# Side-chain swaps at a nanobody interface

The target is a SMODS-associated and fused to various effectors domain-containing protein from Pseudomonadaceae.

Target sequence: MKTEPVINLTKFKVTPELASFGVHDLSNWKEFQEIRSLLYYPDPPNREQIAQRVERLTAIALREAKKTGSTQVLVSCPPWMLSPLCKELLYLNMQPVVTFTKSNNDKGVTVISLVNAA

Starting nanobody, numbered sequentially rather than by an antibody scheme: EVQLVESGGGLVQPGRSLTLSCAASGSTLSTGLVGWYRQAPGKQRELVAAIVDDVIKYADSVKGRFTISRDNAKNSIYLQMNSLRPEDTALYYCARPLKSDLGRPYWGQGTQVTVSS

Every structure and binding outcome here is a computer prediction, not a measurement.

## The CDR loops and the target's helices

Round 1 makes the swap G103→L in the binder's CDR3, where the glycine has a backbone hydrogen bond with target K87. The prediction is essentially unchanged, so the starting design remains the reference, the best design so far, on which each new variant is built. The leucine finds no steady contact, which suggests that the bond to K87 is dispensable.

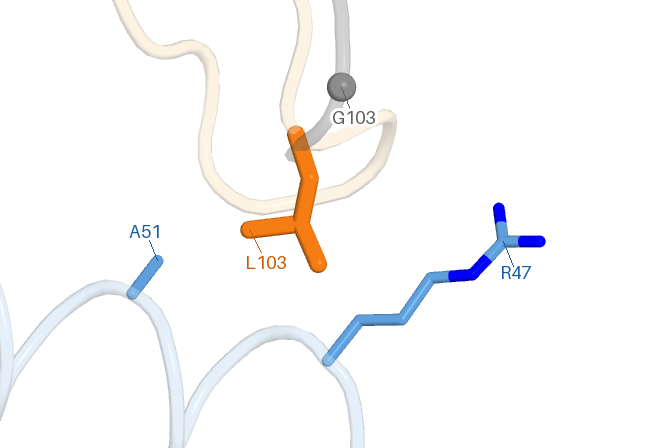
G103→L near target R47 and A51, with the old binder laid onto the new pose, the old side chain gray, the new one orange and target residues blue. These views use one predicted model apiece and draw its polar contacts as dashes; a bond that most other predictions lack is treated as absent in the text.

Round 2 tries V52→I/D101→P. In CDR2, V52 rests against target E55, T58 and A59, while D101 in CDR3 only grazes target R47. The calculation has no clear preference, and the reference stays. Isoleucine keeps the same partners and proline settles against target R47, I50 and P84, so added contact need not improve a design.

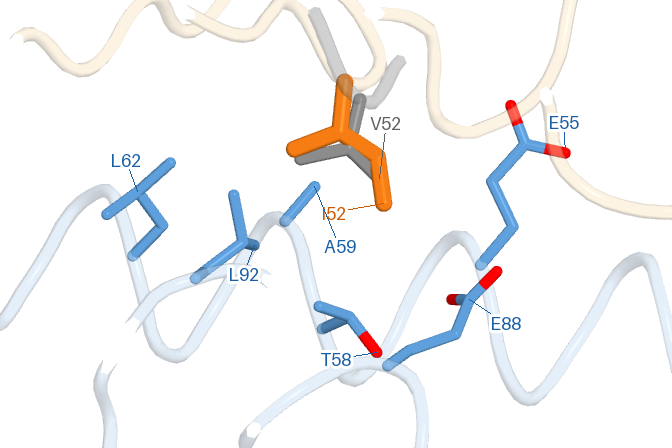
V52→I among target E55, T58, A59 and L62.

Round 3 combines G32→Y/D53→E. G32 in CDR1 has a backbone hydrogen bond with target E55; D53 in CDR2 forms a salt bridge with target R56 and touches A59. The pair is favored by the calculation and becomes the reference. Y32 lies against target E55, which now bonds to the backbone of binder L33, although binder V52 loses touch with E55 and T58. E53 keeps the old contacts and also lies along target R56. Its extra reach may help, but this round cannot separate the swaps.

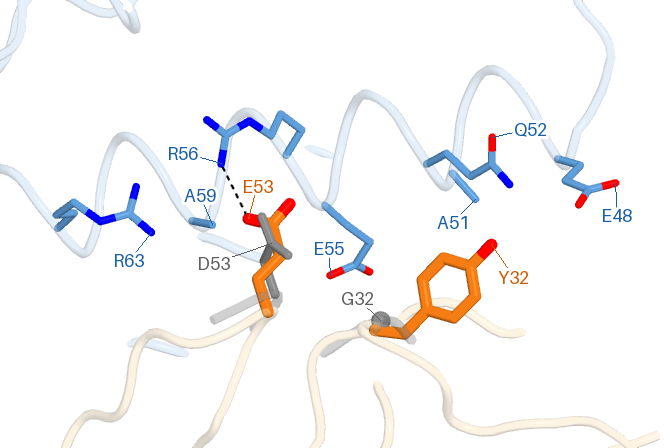
G32→Y/D53→E with target E48, A51, Q52, E55, R56 and A59.

Round 4 tests V52→Y, at a valine now resting on target A59. The variant is predicted to bind worse and is set aside. Tyrosine still touches A59, but binder Y32 loses its packing with target E55, and binder E53 its packing with target R56. Despite some new contacts elsewhere, the ring probably crowds a site that tolerates the smaller step to isoleucine.

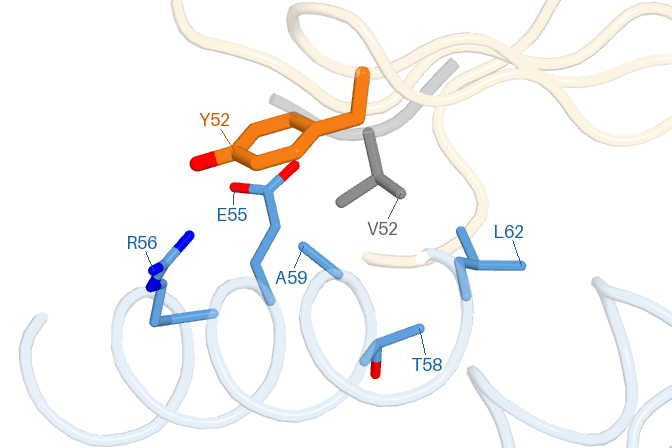
V52→Y beside target E55, R56, T58, A59 and L62.

## CDR3 at target Y91

Round 5 makes P105→L, replacing a proline that sits against target Y91. This is a predicted gain, and L105 is carried forward. Leucine also meets Y91, while binder V52 picks up target T58 and L92, binder L102 reaches target P84, and some other contacts lapse. A flexible hydrophobic side chain may fit the aromatic ring better, or removing proline may let the loop settle differently.

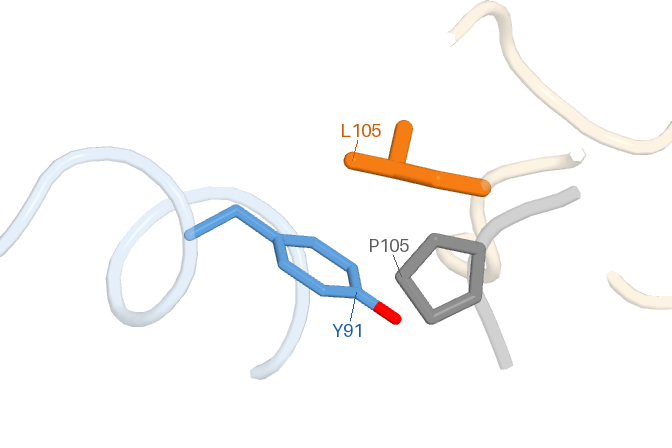
P105→L next to target Y91.

Round 6 turns to P97→T, at a CDR3 proline that only brushes target E55. The variant comes out level and is not kept. Threonine hydrogen-bonds to target E88 and touches Y91, but the bonds from binder Y32 to target E48 and from binder L33 to target E55 disappear. The gains and losses plausibly cancel.

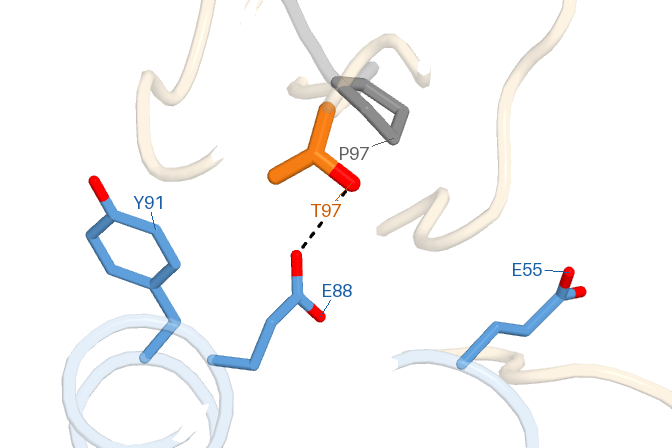
P97→T with target E55, E88 and Y91.

## Around target R56, K87 and R63

Round 7 makes E53→G, removing a side chain that pairs with target R56 and lies against A59. It comes out behind in the prediction, so E53 stays. Glycine holds no steady contact, and binder Y32 loses its bond to target E48. The position seems to need a side chain that engages this helix, though extra loop flexibility could also contribute.

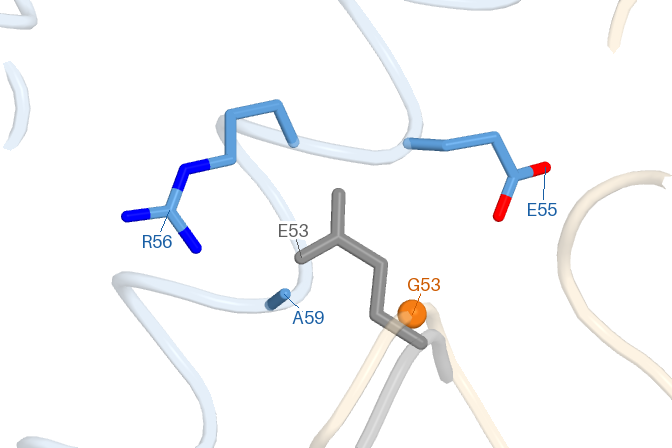
E53→G opposite target E55, R56 and A59.

Round 8 pairs D101→E/L102→D. D101 has no lasting target contact, whereas L102 covers target R47, I50, A51 and P84. Predicted binding is about the same, and the reference stands. E101 just reaches target K87, while D102 hydrogen-bonds to target S83 and makes both a salt bridge and a backbone bond with K87. These polar interactions may compensate for the lost hydrophobic ones.

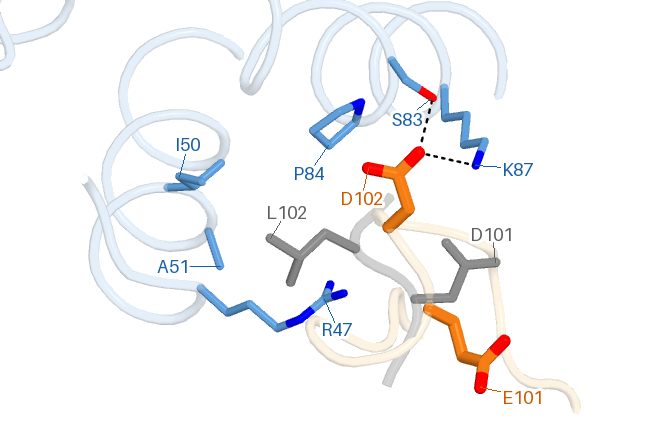
D101→E/L102→D with target R47, I50, A51, S83, P84 and K87.

Round 9 tries D54→L, at a CDR2 aspartate that forms a salt bridge with target R63. The result is a large predicted loss, and the swap is dropped. The variant cannot be placed reliably on the target, so its contacts are unknown. Because leucine cannot pair with arginine's positive charge, a reasonable inference is that this salt bridge helps anchor CDR2.

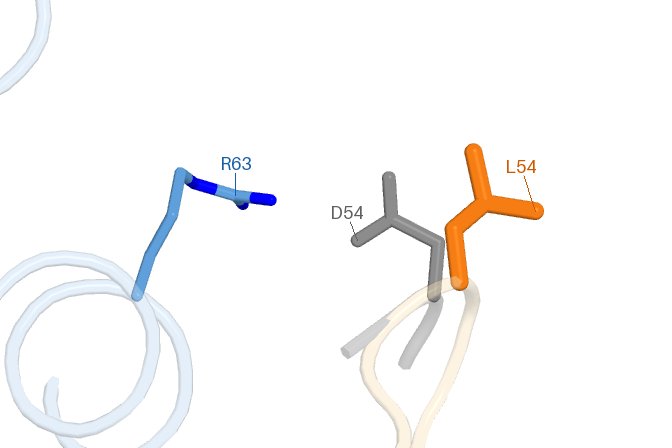
D54→L near target R63, with the variant laid onto the earlier design's pose.

## CDR1 and CDR3 around target E55 and K87

Round 10 combines L33→I/D101→E. L33 has a backbone bond with target E55 and touches L92, while D101 has no regular partner. Neither gain nor loss is predicted, and both swaps are left behind. I33 preserves those contacts and adds packing against E55, E101 skims target R47 and K87, and binder Y32 loses its bond to target E48. Both swaps conserve the chemistry, which may be why little changes.

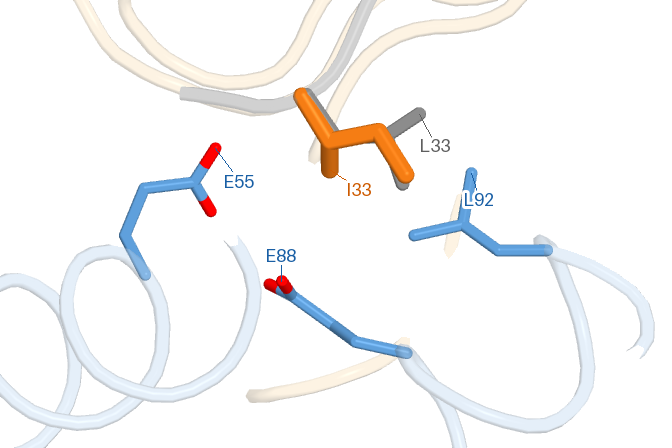
L33→I among target E55, E88 and L92.

Round 11 makes R104→F, where the arginine lightly touches target K87 and Y91. The calculation treats the two designs about equally, so R104 remains. Phenylalanine leans on K87, with small contact shifts elsewhere. This position appears peripheral, with no particular need for a positive charge.

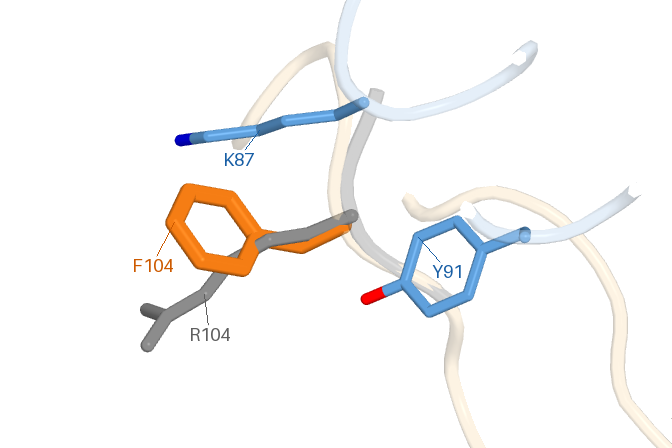
R104→F beside target K87 and Y91.

Round 12 applies G103→L to the current reference, in which the glycine sits just within reach of target P84, K87, E88 and Y91. The swap is disfavored by the calculation, and glycine stays. Leucine touches target S83, P84 and K87 and has a backbone bond with Y91, so the contacts do not explain the loss. Loop strain is one possibility. The contrast with round 1 shows that a swap's effect can depend on the surrounding sequence.

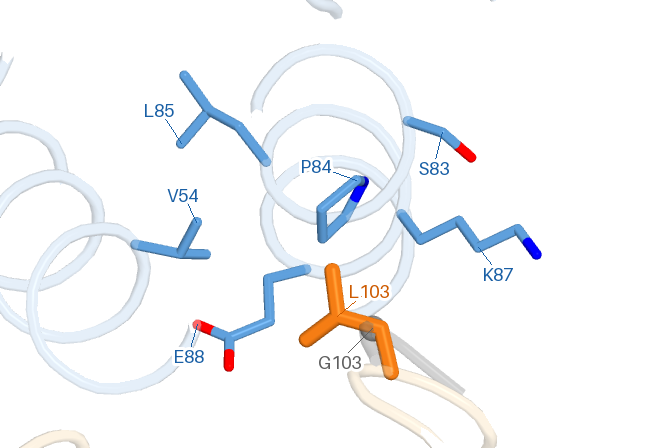
G103→L with target S83, P84, K87 and E88.

Round 13 tests Y32→G/P97→T. Y32 hydrogen-bonds to target E48 and lies across A51, Q52 and E55; P97 has only a glancing contact with target E55. The pair comes out ahead in the prediction and becomes the reference. G32 takes back the backbone bond to E55 from binder L33, which now touches target Y91. T97 meets target E88, and binder V52 regains target E55.

Since P97→T alone is neutral in round 6, the gain may come from removing the tyrosine or from the combination. Either way, the result casts doubt on Y32 as the source of the gain in round 3.

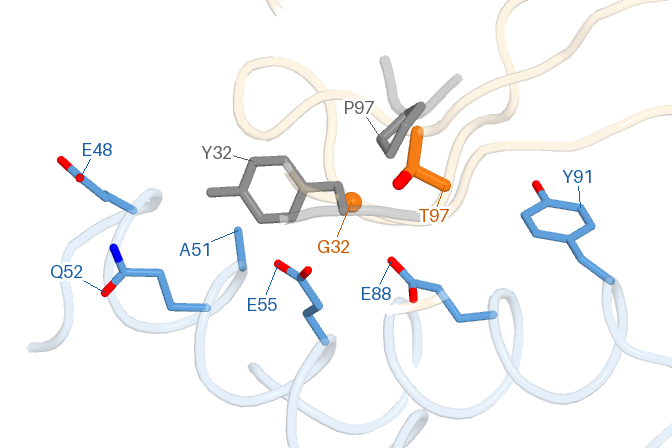
Y32→G/P97→T with target E48, A51, Q52, E55, E88 and Y91.

## CDR2 and CDR3 across the helical face

Round 14 makes K57→T/L102→E. K57 lies on target L62 and hydrogen-bonds to the backbone of target L92; L102 covers target R47, I50, A51 and P84. A predicted loss follows, and neither swap is kept. T57 retains L62 but lacks the hydrogen bond, and E102 only skirts target P84 and K87. Unlike D102 in round 8, it forms no compensating salt bridge, though either swap could be responsible.

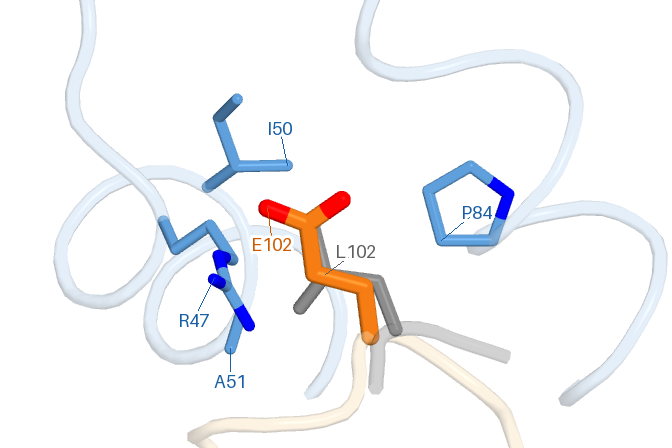
L102→E near target R47, I50, A51 and P84.

Round 15 tries E53→S/K99→E. E53 pairs with target R56 and touches A59, but also sits against the like-charged E55. K99 forms a salt bridge with target E48 and touches A51. The prediction hardly moves, and the reference holds. S53 hydrogen-bonds to target E55, while E99 lies against the negative charge of target E48. Relief of one repulsion may offset the creation of another, or both salt bridges may matter little. Serine, unlike glycine in round 7, still engages the helix.

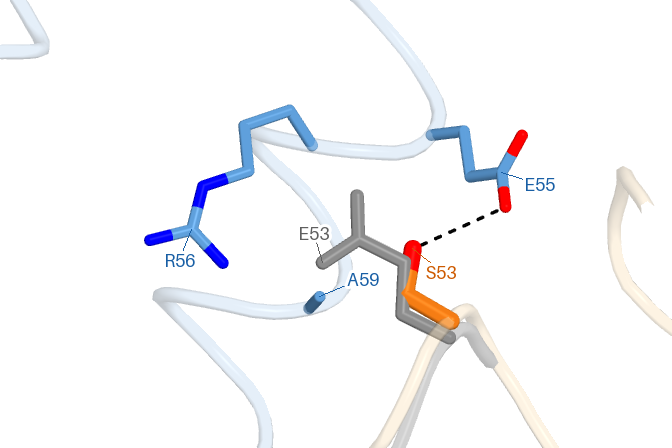
E53→S opposite target E55, R56 and A59.

Round 16 combines G32→H/V55→T. G32 has its backbone bond with target E55, and V55 nestles among target A59, L62 and R63. The calculation strongly disfavors the variant, which is discarded. H32 touches target E55 and hydrogen-bonds to E88; T55 keeps L62 and bonds to R63 but loses A59. A hydroxyl in a largely nonpolar contact may be costly, as may bulk at binder position 32, and the two effects are not separated.

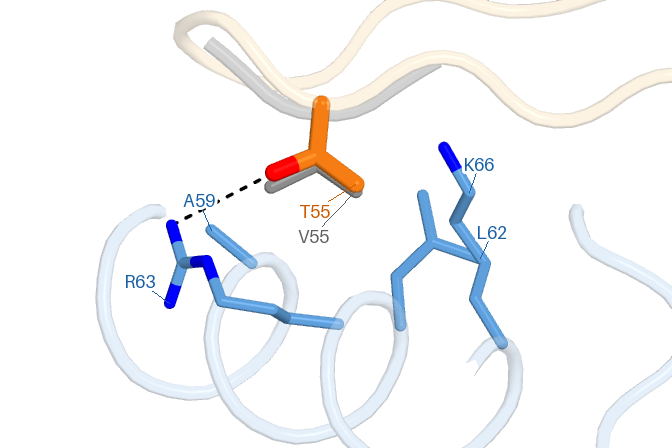
V55→T among target A59, L62, R63 and K66.

Round 17 makes L105→T, at a leucine that both lies against target Y91 and has a backbone bond with it. The variant is predicted to bind far worse, so L105 stays. Threonine still touches Y91, but the backbone bonds to it from binder positions 103 and 105 vanish, and binder L102 loses target R47. Together with round 5, this suggests that leucine seats the loop better than either rigid proline or short, polar threonine.

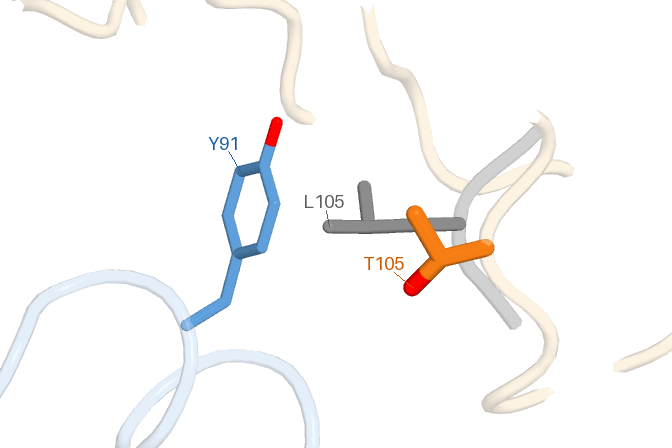
L105→T next to target Y91.

Round 18 pairs V55→Q/R104→L. V55 contacts target A59, L62 and R63, while R104 merely brushes target Y91. The variant falls far behind in the prediction, leaving the reference in place. No dependable binding pose emerges, so there are no new contacts to interpret. Binder position 104 tolerates phenylalanine, and round 16 also puts a polar residue at 55, making glutamine the likelier cause, though it is not tested alone.

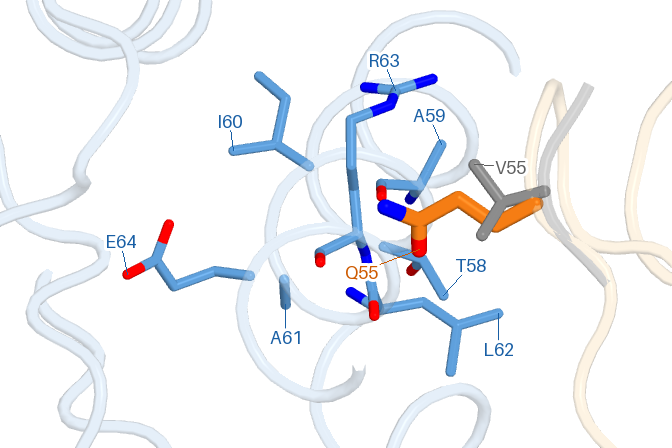
V55→Q near target T58, A59, L62 and R63, with the variant laid onto the earlier design's pose.

## The whole interface

The best design overall is the reference from round 13. It differs from the start by D53→E/P97→T/P105→L and is predicted to bind far better, with a confidently modelled interface.

Final sequence: EVQLVESGGGLVQPGRSLTLSCAASGSTLSTGLVGWYRQAPGKQRELVAAIVEDVIKYADSVKGRFTISRDNAKNSIYLQMNSLRPEDTALYYCARTLKSDLGRLYWGQGTQVTVSS

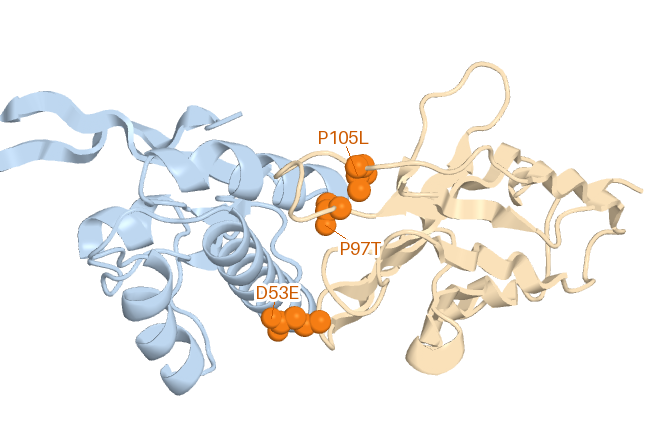
The whole final complex, with the target pale blue, the binder pale orange and the side chains that differ from the start as orange spheres.

Against this target, the predictions favor a binder that holds the helix running through target E55 to K66 with CDR2, and target Y91 with CDR3. The clearest single-swap evidence supports an acidic D54 facing target R63 and a hydrophobic L105 on target Y91. Paired swaps also point to a compact, nonpolar V55 against target A59 and L62.

Around these, the calculation prefers a modest aliphatic residue at binder position 52, a side chain able to make polar contacts at 53, and glycine at 103. G32 with T97 is favored as a pair. K57 and L102 are best retained, although aspartate at 102 is tolerated alongside E101 when it reaches target K87. Binder positions 101 and 104 appear more permissive.

The predictions argue against losing the charge at binder position 54, placing polar residues at 105 and probably 55, stripping the side chain from 53, or adding much bulk at 52 and 103. Extra contacts alone are an unreliable guide, since several variants gain them without any predicted gain in binding.